# Mutating a nanobody against a DUF4143 domain

The target was a DUF4143 domain-containing protein from the PVC group.

Target sequence: MHYLHTKERKEVDFALTRDHKVEKIIEVKHANHIISPSLIYFHEKYNLPAVQVVKELKREYHAGSIEVVKGENFLKHLDL

Starting nanobody (numbered sequentially along the chain): QVQLVESGGGLVQAGASLRLSCAASGSTSGISVLVVGWYRQAPGKQRELVAAIIEELGTTNYADSVKGRFTISRDRAKNMVYLQMNSLKPEDTAVYYCNFALSRRLLVSDSWGQGTQVTVSS

A model of the two together, with the target as the first chain:
């Protein structure tokens, strides 16, 4: 398991990796649709694909290339 | 490595119920689970996702063909995953597998168990 954080004490919930490379960073929220500052920080600094998964989300949206998605849709489109 | 052992399959009549179990063994210390899923594969077909749950949220999703009939659940204390299958149909006949999406890997993994056969007669 890998947690991304820096000396600035920022971290994200999950980092999905393949062959020692981070493929995607993920934050998981119950209801908060506002994009995590830590997710923004890592996305912008390291140019990593990013998604925030929210259980109680009225509308999915993109903030630039960061996706904010409903939990059900995340599962529905997760390539297994 | 985490090893997965599926059980609870069998031969049943259409309309019956079965409860599948998945035991996860091996070291899970320090491993975060993002998604747990049940999959199935009928002869000559590709493996398909049947049900999944996001660990932290409890959010679930089901294939359209099983929605309303199947229920996924997780017992984190026992490292067990269950699939309650009600109102079984012949088209549910398949080998059923469980899998975990760990923080480092997607659900597409080489770590599949042997599966458990479910056969539904008409």
């Amino acid at each position: 398991m890998h947690y991304l954080h820096t000396k600035e004490r920022k971290e994200v919930d999950f980092a999905l990796t393949r062959d020692h490379k981070v493929e995607k960073i993920i934050e998981v929220k119950h209801a908060n649709h506002i994009i995590s500052p830590s997710l923004i920080y890592f996305h912008e600094k390291y140019n990593l694909p990013a998604v925030q998964v929210v259980k109680e989300l009225k509308r999915e949206y993109h903030a630039g290339s960061i996706e904010v998605v409903k939990g059900e849709n995340f599962l529905k489109h997760l390539d297994l | 490595q985490v090893q997965l052992v599926e059980s609870g399959g069998g031969l049943v009549q259409a309309g019956a119920s079965l409860r599948l179990s998945c035991a996860a063994s091996g070291s899970t210390s320090g491993i975060s689970v993002l998604v747990v899923g049940w999959y199935r594969q009928a002869p000559g077909k590709q493996r398909e996702l049947v049900a999944a749950i996001i660990e932290e949220l409890g959010t679930t999703n089901y294939a359209d063909s099983v929605k309303g009939r199947f229920t996924i659940s997780r017992d984190r204390a026992k490292n067990m995953v269950y699939l309650q299958m009600n109102s079984l149909k012949p088209e549910d006949t398949a080998v059923y597998y469980c899998n975990f999406a760990l923080s480092r890997r997607l659900l597409v993994s080489d770590s599949w168990g042997q599966g458990t056969q479910v056969t539904v007669s008409s």

All structures and binding outcomes here are computed predictions, and none was checked by experiment.

## CDR2 and the middle of CDR3

The first mutant carried I54→F in CDR2, where isoleucine lay against target helix residues G71 and L75. The mutation seemed to hurt predicted binding badly. No reliable bound arrangement emerged, perhaps because the ring was too bulky to fit against the helix.

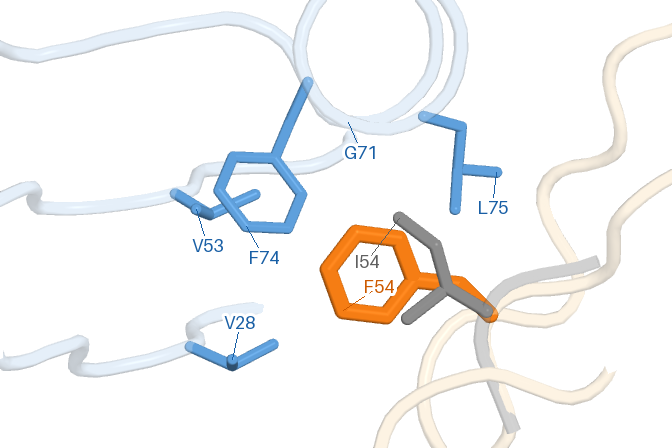
I54→F near target G71, F74 and L75, with the old side chain gray, the new one orange and target residues blue. These views use one predicted model apiece and draw its polar contacts as dashes; the text goes by what most predictions agree on, which may be fewer bonds.

L106→W replaced a CDR3 leucine that touched target L16. My read of the prediction was that affinity probably did not change. The nanobody shifted and tryptophan found no lasting partner, suggesting that the leucine contact was dispensable.

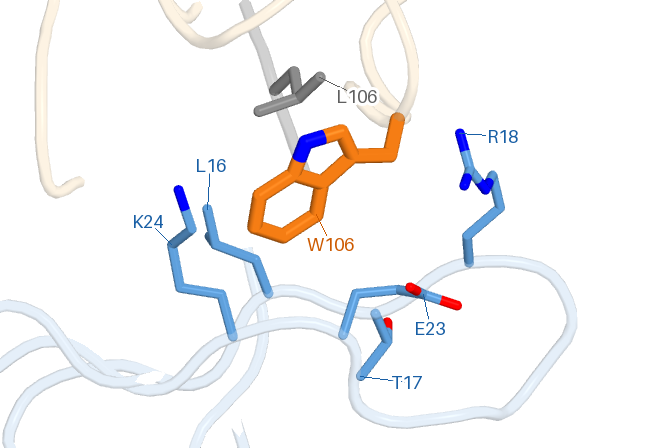
L106→W near target L16, T17 and R18, with the old binder overlaid on the new pose.

T28→S/T59→I paired a CDR1 position with no regular target contact and a CDR2 threonine resting on target G71 and E72. Predicted affinity fell relative to the parent sequence. S28 stayed clear, while I59 kept both contacts and added target K55. Losing a hydroxyl between charged neighbors may have been costly, but neither mutation was tested alone.

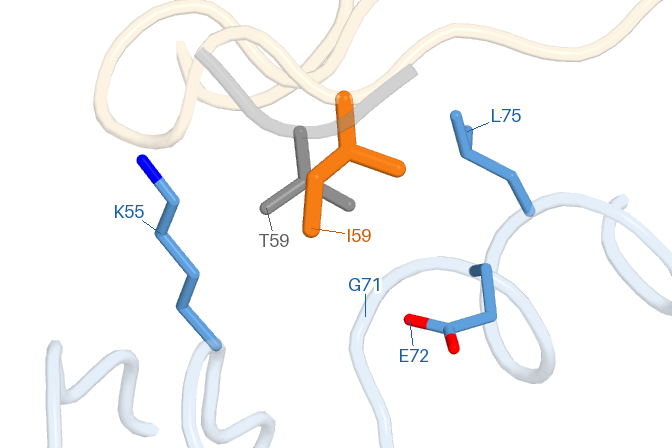
T59→I beside target K55, G71, E72 and L75.

## The target's chain ends and the A15 strand

N99→I changed a CDR3 asparagine that had no persistent contact with the target. In this binder, it was a predicted improvement and entered the parent sequence. I99 and binder A101 now met the target's terminal L80, while framework residues Y39 and R47 hydrogen-bonded to its backbone. A nonpolar neighbor probably helped seat that leucine.

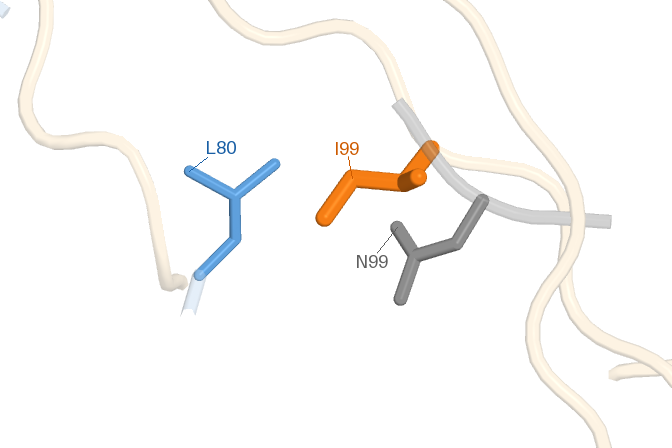
N99→I beside target L80.

L106→G removed a side chain that, in the updated parent sequence, touched target H2. The mutation seemed not to matter for predicted binding and was not kept. G106 formed a backbone hydrogen bond with target A15, while binder Y39 lost its packing against target L80, so gains and losses may have balanced.

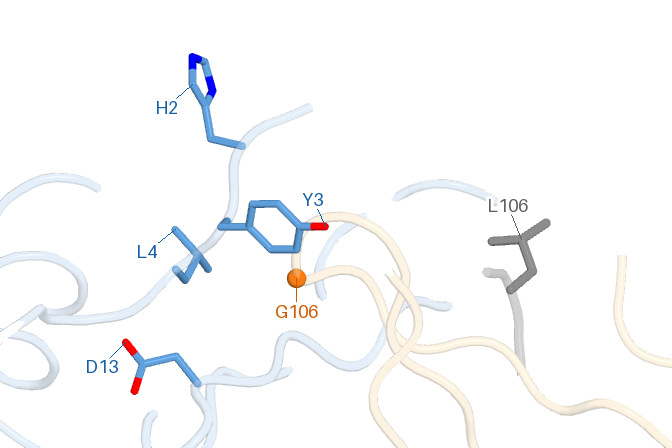
L106→G near target H2, Y3, L4 and D13, with the old binder overlaid on the new pose.

I99→V/L106→F altered the residues touching target L80 and H2, respectively. I read the prediction as a probable gain in affinity, and both mutations joined the parent sequence. V99 still touched L80. F106 nestled among target Y3, L4, H5, V12 and A15, and made a backbone hydrogen bond to A15. The ring plausibly suited this patch, although the two mutations' contributions were not separated.

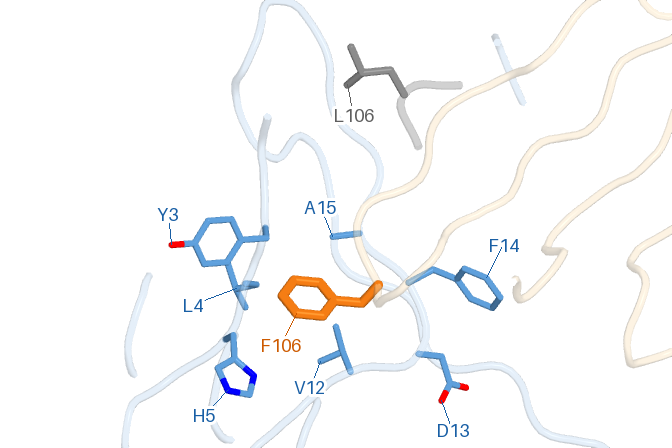
L106→F among target Y3, L4, H5, V12 and A15, with the old binder overlaid on the new pose.

A101→T/L107→G changed CDR3 residues that contacted target L80 and Y3, respectively. This mutant's predicted affinity fell sharply. T101 only grazed L80, G107 merely brushed target A15 and T17, and binder F106 lost its hydrogen bond to A15. Glycine may have loosened the loop, or branched threonine may have fitted poorly.

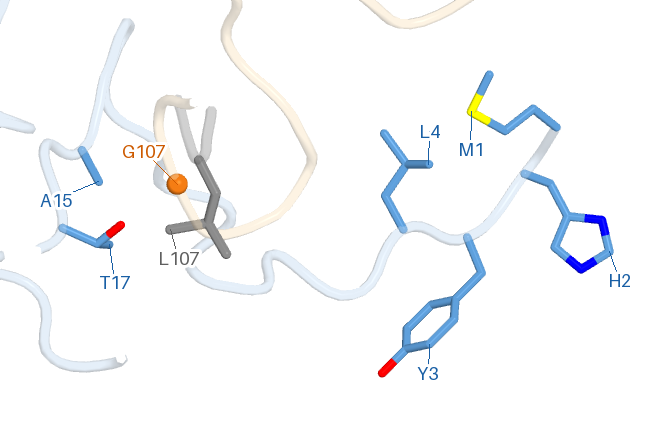
L107→G near target Y3, A15 and T17.

## Around target F14 and L80

L34→F/N61→E combined a CDR1 leucine touching target F14 and F74 with a CDR2 asparagine touching target L75 and K76. The pair was neutral for predicted binding and was not carried forward. F34 additionally reached target L16 and I26, and E61 formed a salt bridge with K76. However, binder K67 came close to the like-charged K76, and binder S32, I54 and E56 lost contacts, possibly cancelling the gains.

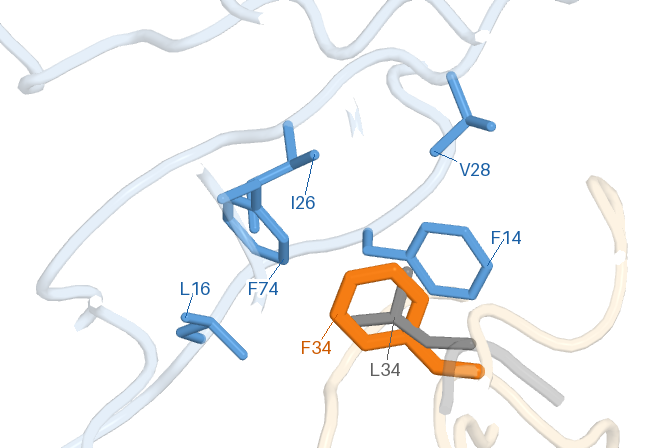
L34→F among target F14, L16, I26, V28 and F74.

A101→K lengthened a CDR3 side chain lying against target L80. It seemed to make no difference to predicted binding, so alanine stayed. Lysine touched target L78 as well as L80, presumably using its hydrocarbon stem while leaving its charge exposed.

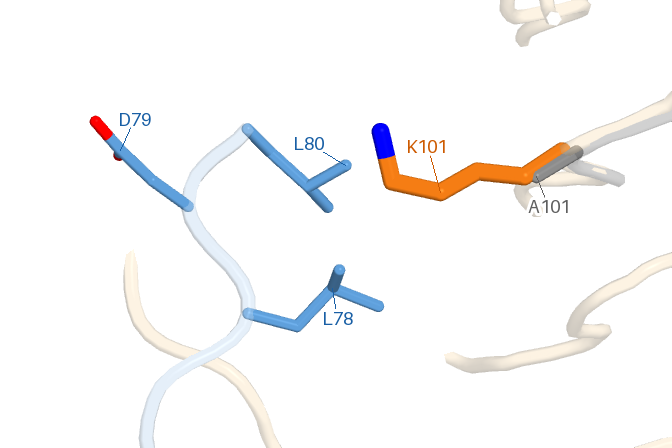
A101→K beside target L78, D79 and L80.

V108→F replaced a CDR3 valine that contacted target F14, A15 and L16 and shared a backbone hydrogen bond with A15. My reading was a probable loss of predicted affinity. F108 retained only L16, and the hydrogen bonds from both binder positions 106 and 108 to A15 disappeared. The larger side chain likely pushed the loop off the target strand.

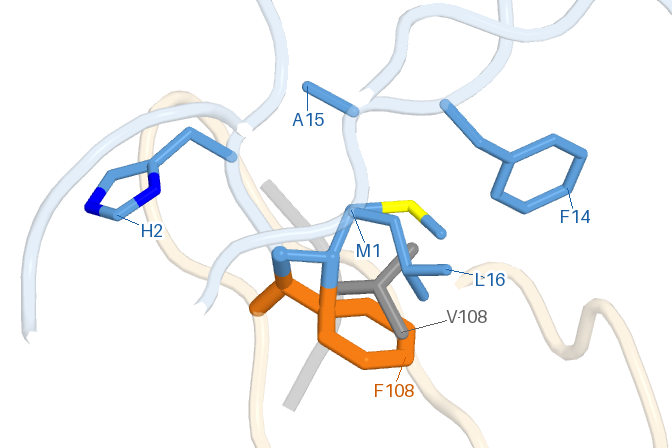
V108→F beside target F14, A15 and L16.

L34→I rearranged the branching of the CDR1 side chain that touched target F14 and F74. Predicted affinity dropped far below that of the parent sequence. I34 kept F14 but missed F74, binder S32 let go of F14, and binder F106 lost its hydrogen bond to A15. Branching next to the backbone may have suited this site less well than leucine's more distant fork.

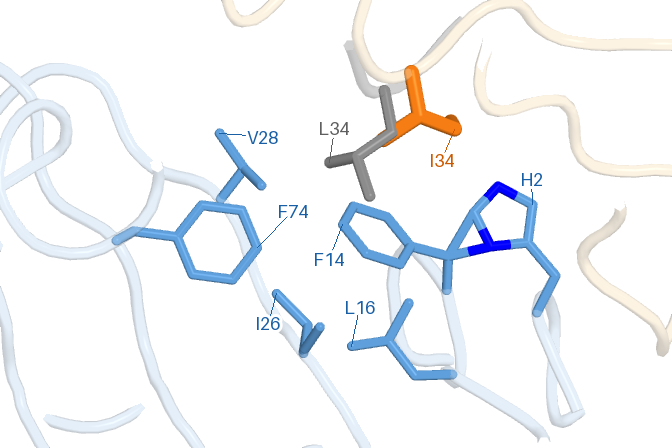
L34→I near target F14, I26, V28 and F74.

L34→E put a charge at that same position between target F14 and F74. Here it was a major setback for predicted binding. E34 touched only F14, while binder V35 and I54 lost target L75 and F74, respectively. A carboxylate was probably costly to bury among nonpolar residues.

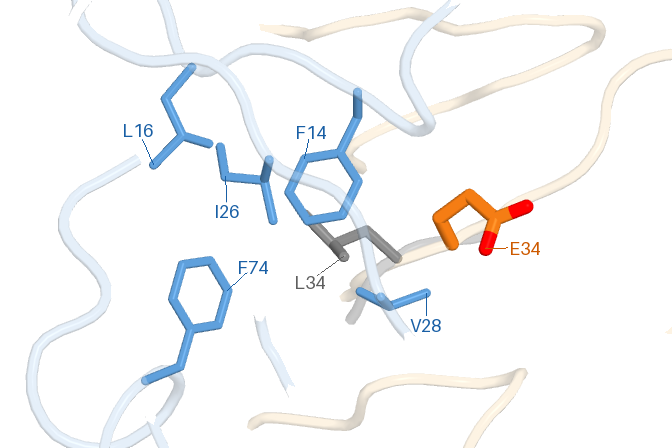
L34→E near target F14, L16, I26 and F74.

## Across the three CDRs

L57→I changed a CDR2 leucine that lay against target V28, H30 and K55, with a backbone hydrogen bond to K55. The swap seemed unimportant for predicted binding and was not adopted. Isoleucine preserved all these interactions, suggesting that this site accepted either shape.

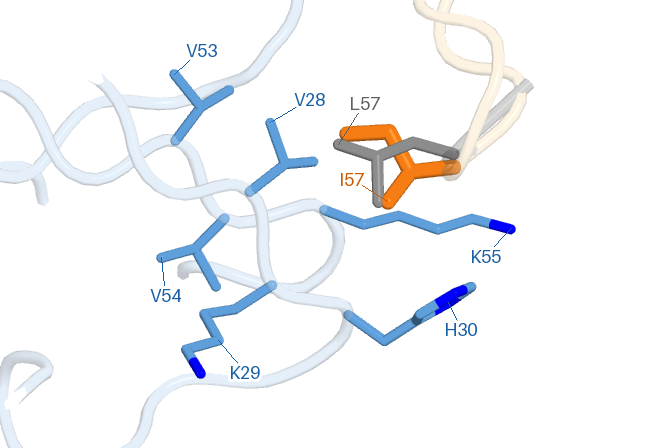
L57→I beside target V28, H30 and K55.

T59→L/F106→Q replaced the threonine on target G71 and E72 and the ring on the target patch around L4, H5 and V12. I took the prediction to mean a probable large loss of affinity. The nanobody shifted, L59 traded E72 for target K55, and Q106 held no consistent contact. Binder S32, L34 and V35 also lost packing. Removing the ring may have unseated CDR3, but T59→L could have contributed.

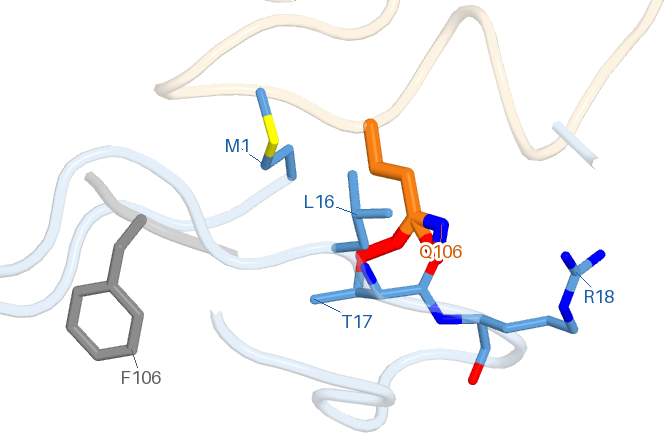
F106→Q near target M1, L16, T17 and R18, with the old binder overlaid on the new pose.

S103→D altered a CDR3 serine that only skimmed target F14. For this mutant, predicted affinity fell steeply. Aspartate pressed against F14, binder V108 lost that contact, and both binder F106 and V108 lost their hydrogen bonds to target A15. A charged group beside the aromatic ring probably disturbed the loop's fit.

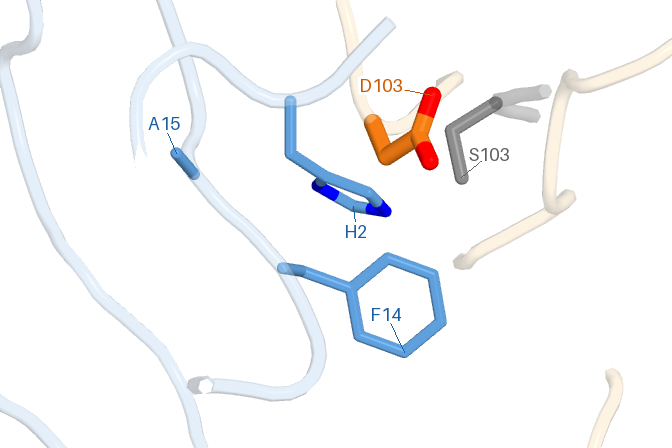
S103→D near target H2, F14 and A15.

V35→P changed a CDR1 valine resting on target L75 and L78. In this binder, proline was a severe setback for predicted binding. No dependable complex was obtained. Proline restricts the backbone and lacks an amide hydrogen, so it may have distorted this part of the nanobody.

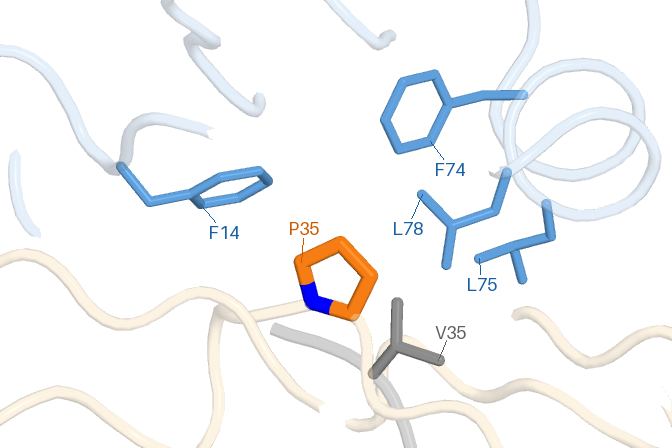
V35→P near target F14, F74, L75 and L78.

D110→N removed the charge from a CDR3 residue at the fringe of target L80. The mutation seemed to help predicted binding and entered the parent sequence. N110 settled against L80. Because L80 ended the modelled chain, a neutral amide may have avoided repulsion from its terminal carboxylate, besides being easier to bury beside leucine.

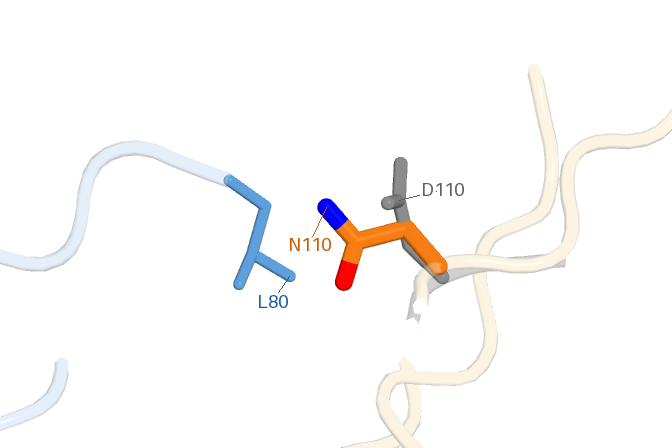
D110→N beside target L80.

## What this target wants from a binder

The best design carried N99→V/L106→F/D110→N. Its modelled interface was confident, and its predicted binding was far better than the starting nanobody's.

Final sequence: QVQLVESGGGLVQAGASLRLSCAASGSTSGISVLVVGWYRQAPGKQRELVAAIIEELGTTNYADSVKGRFTISRDRAKNMVYLQMNSLKPEDTAVYYCVFALSRRFLVSNSWGQGTQVTVSS

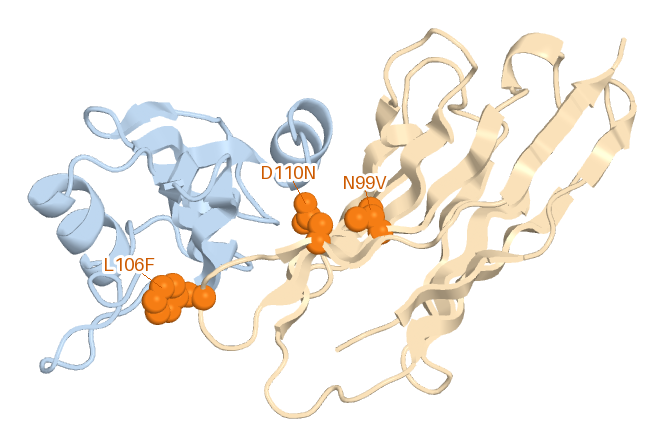
The final complex, with the target pale blue, the binder pale orange and side chains differing from the start as orange spheres.

The predictions favored surrounding target L80 with a nonpolar residue at binder position 99 and an uncharged one at 110, supported by framework Y39, R47 and W112. Binder position 101 accepted alanine or lysine.

They also favored holding CDR3 against the target strand, with binder F106 on target L4, H5 and V12, a compact V108, and backbone hydrogen bonds from both to target A15. Losing one or both bonds repeatedly accompanied weaker predicted binding.

Elsewhere, the models favored binder L34 against target F14, V35 and I54 against the target helix around L75, and leucine or isoleucine at binder position 57. They argued against extra bulk at binder positions 54 and 108, acidic residues at 34 and 103, isoleucine at 34 and proline at 35. Additional contacts alone did not reliably raise predicted affinity.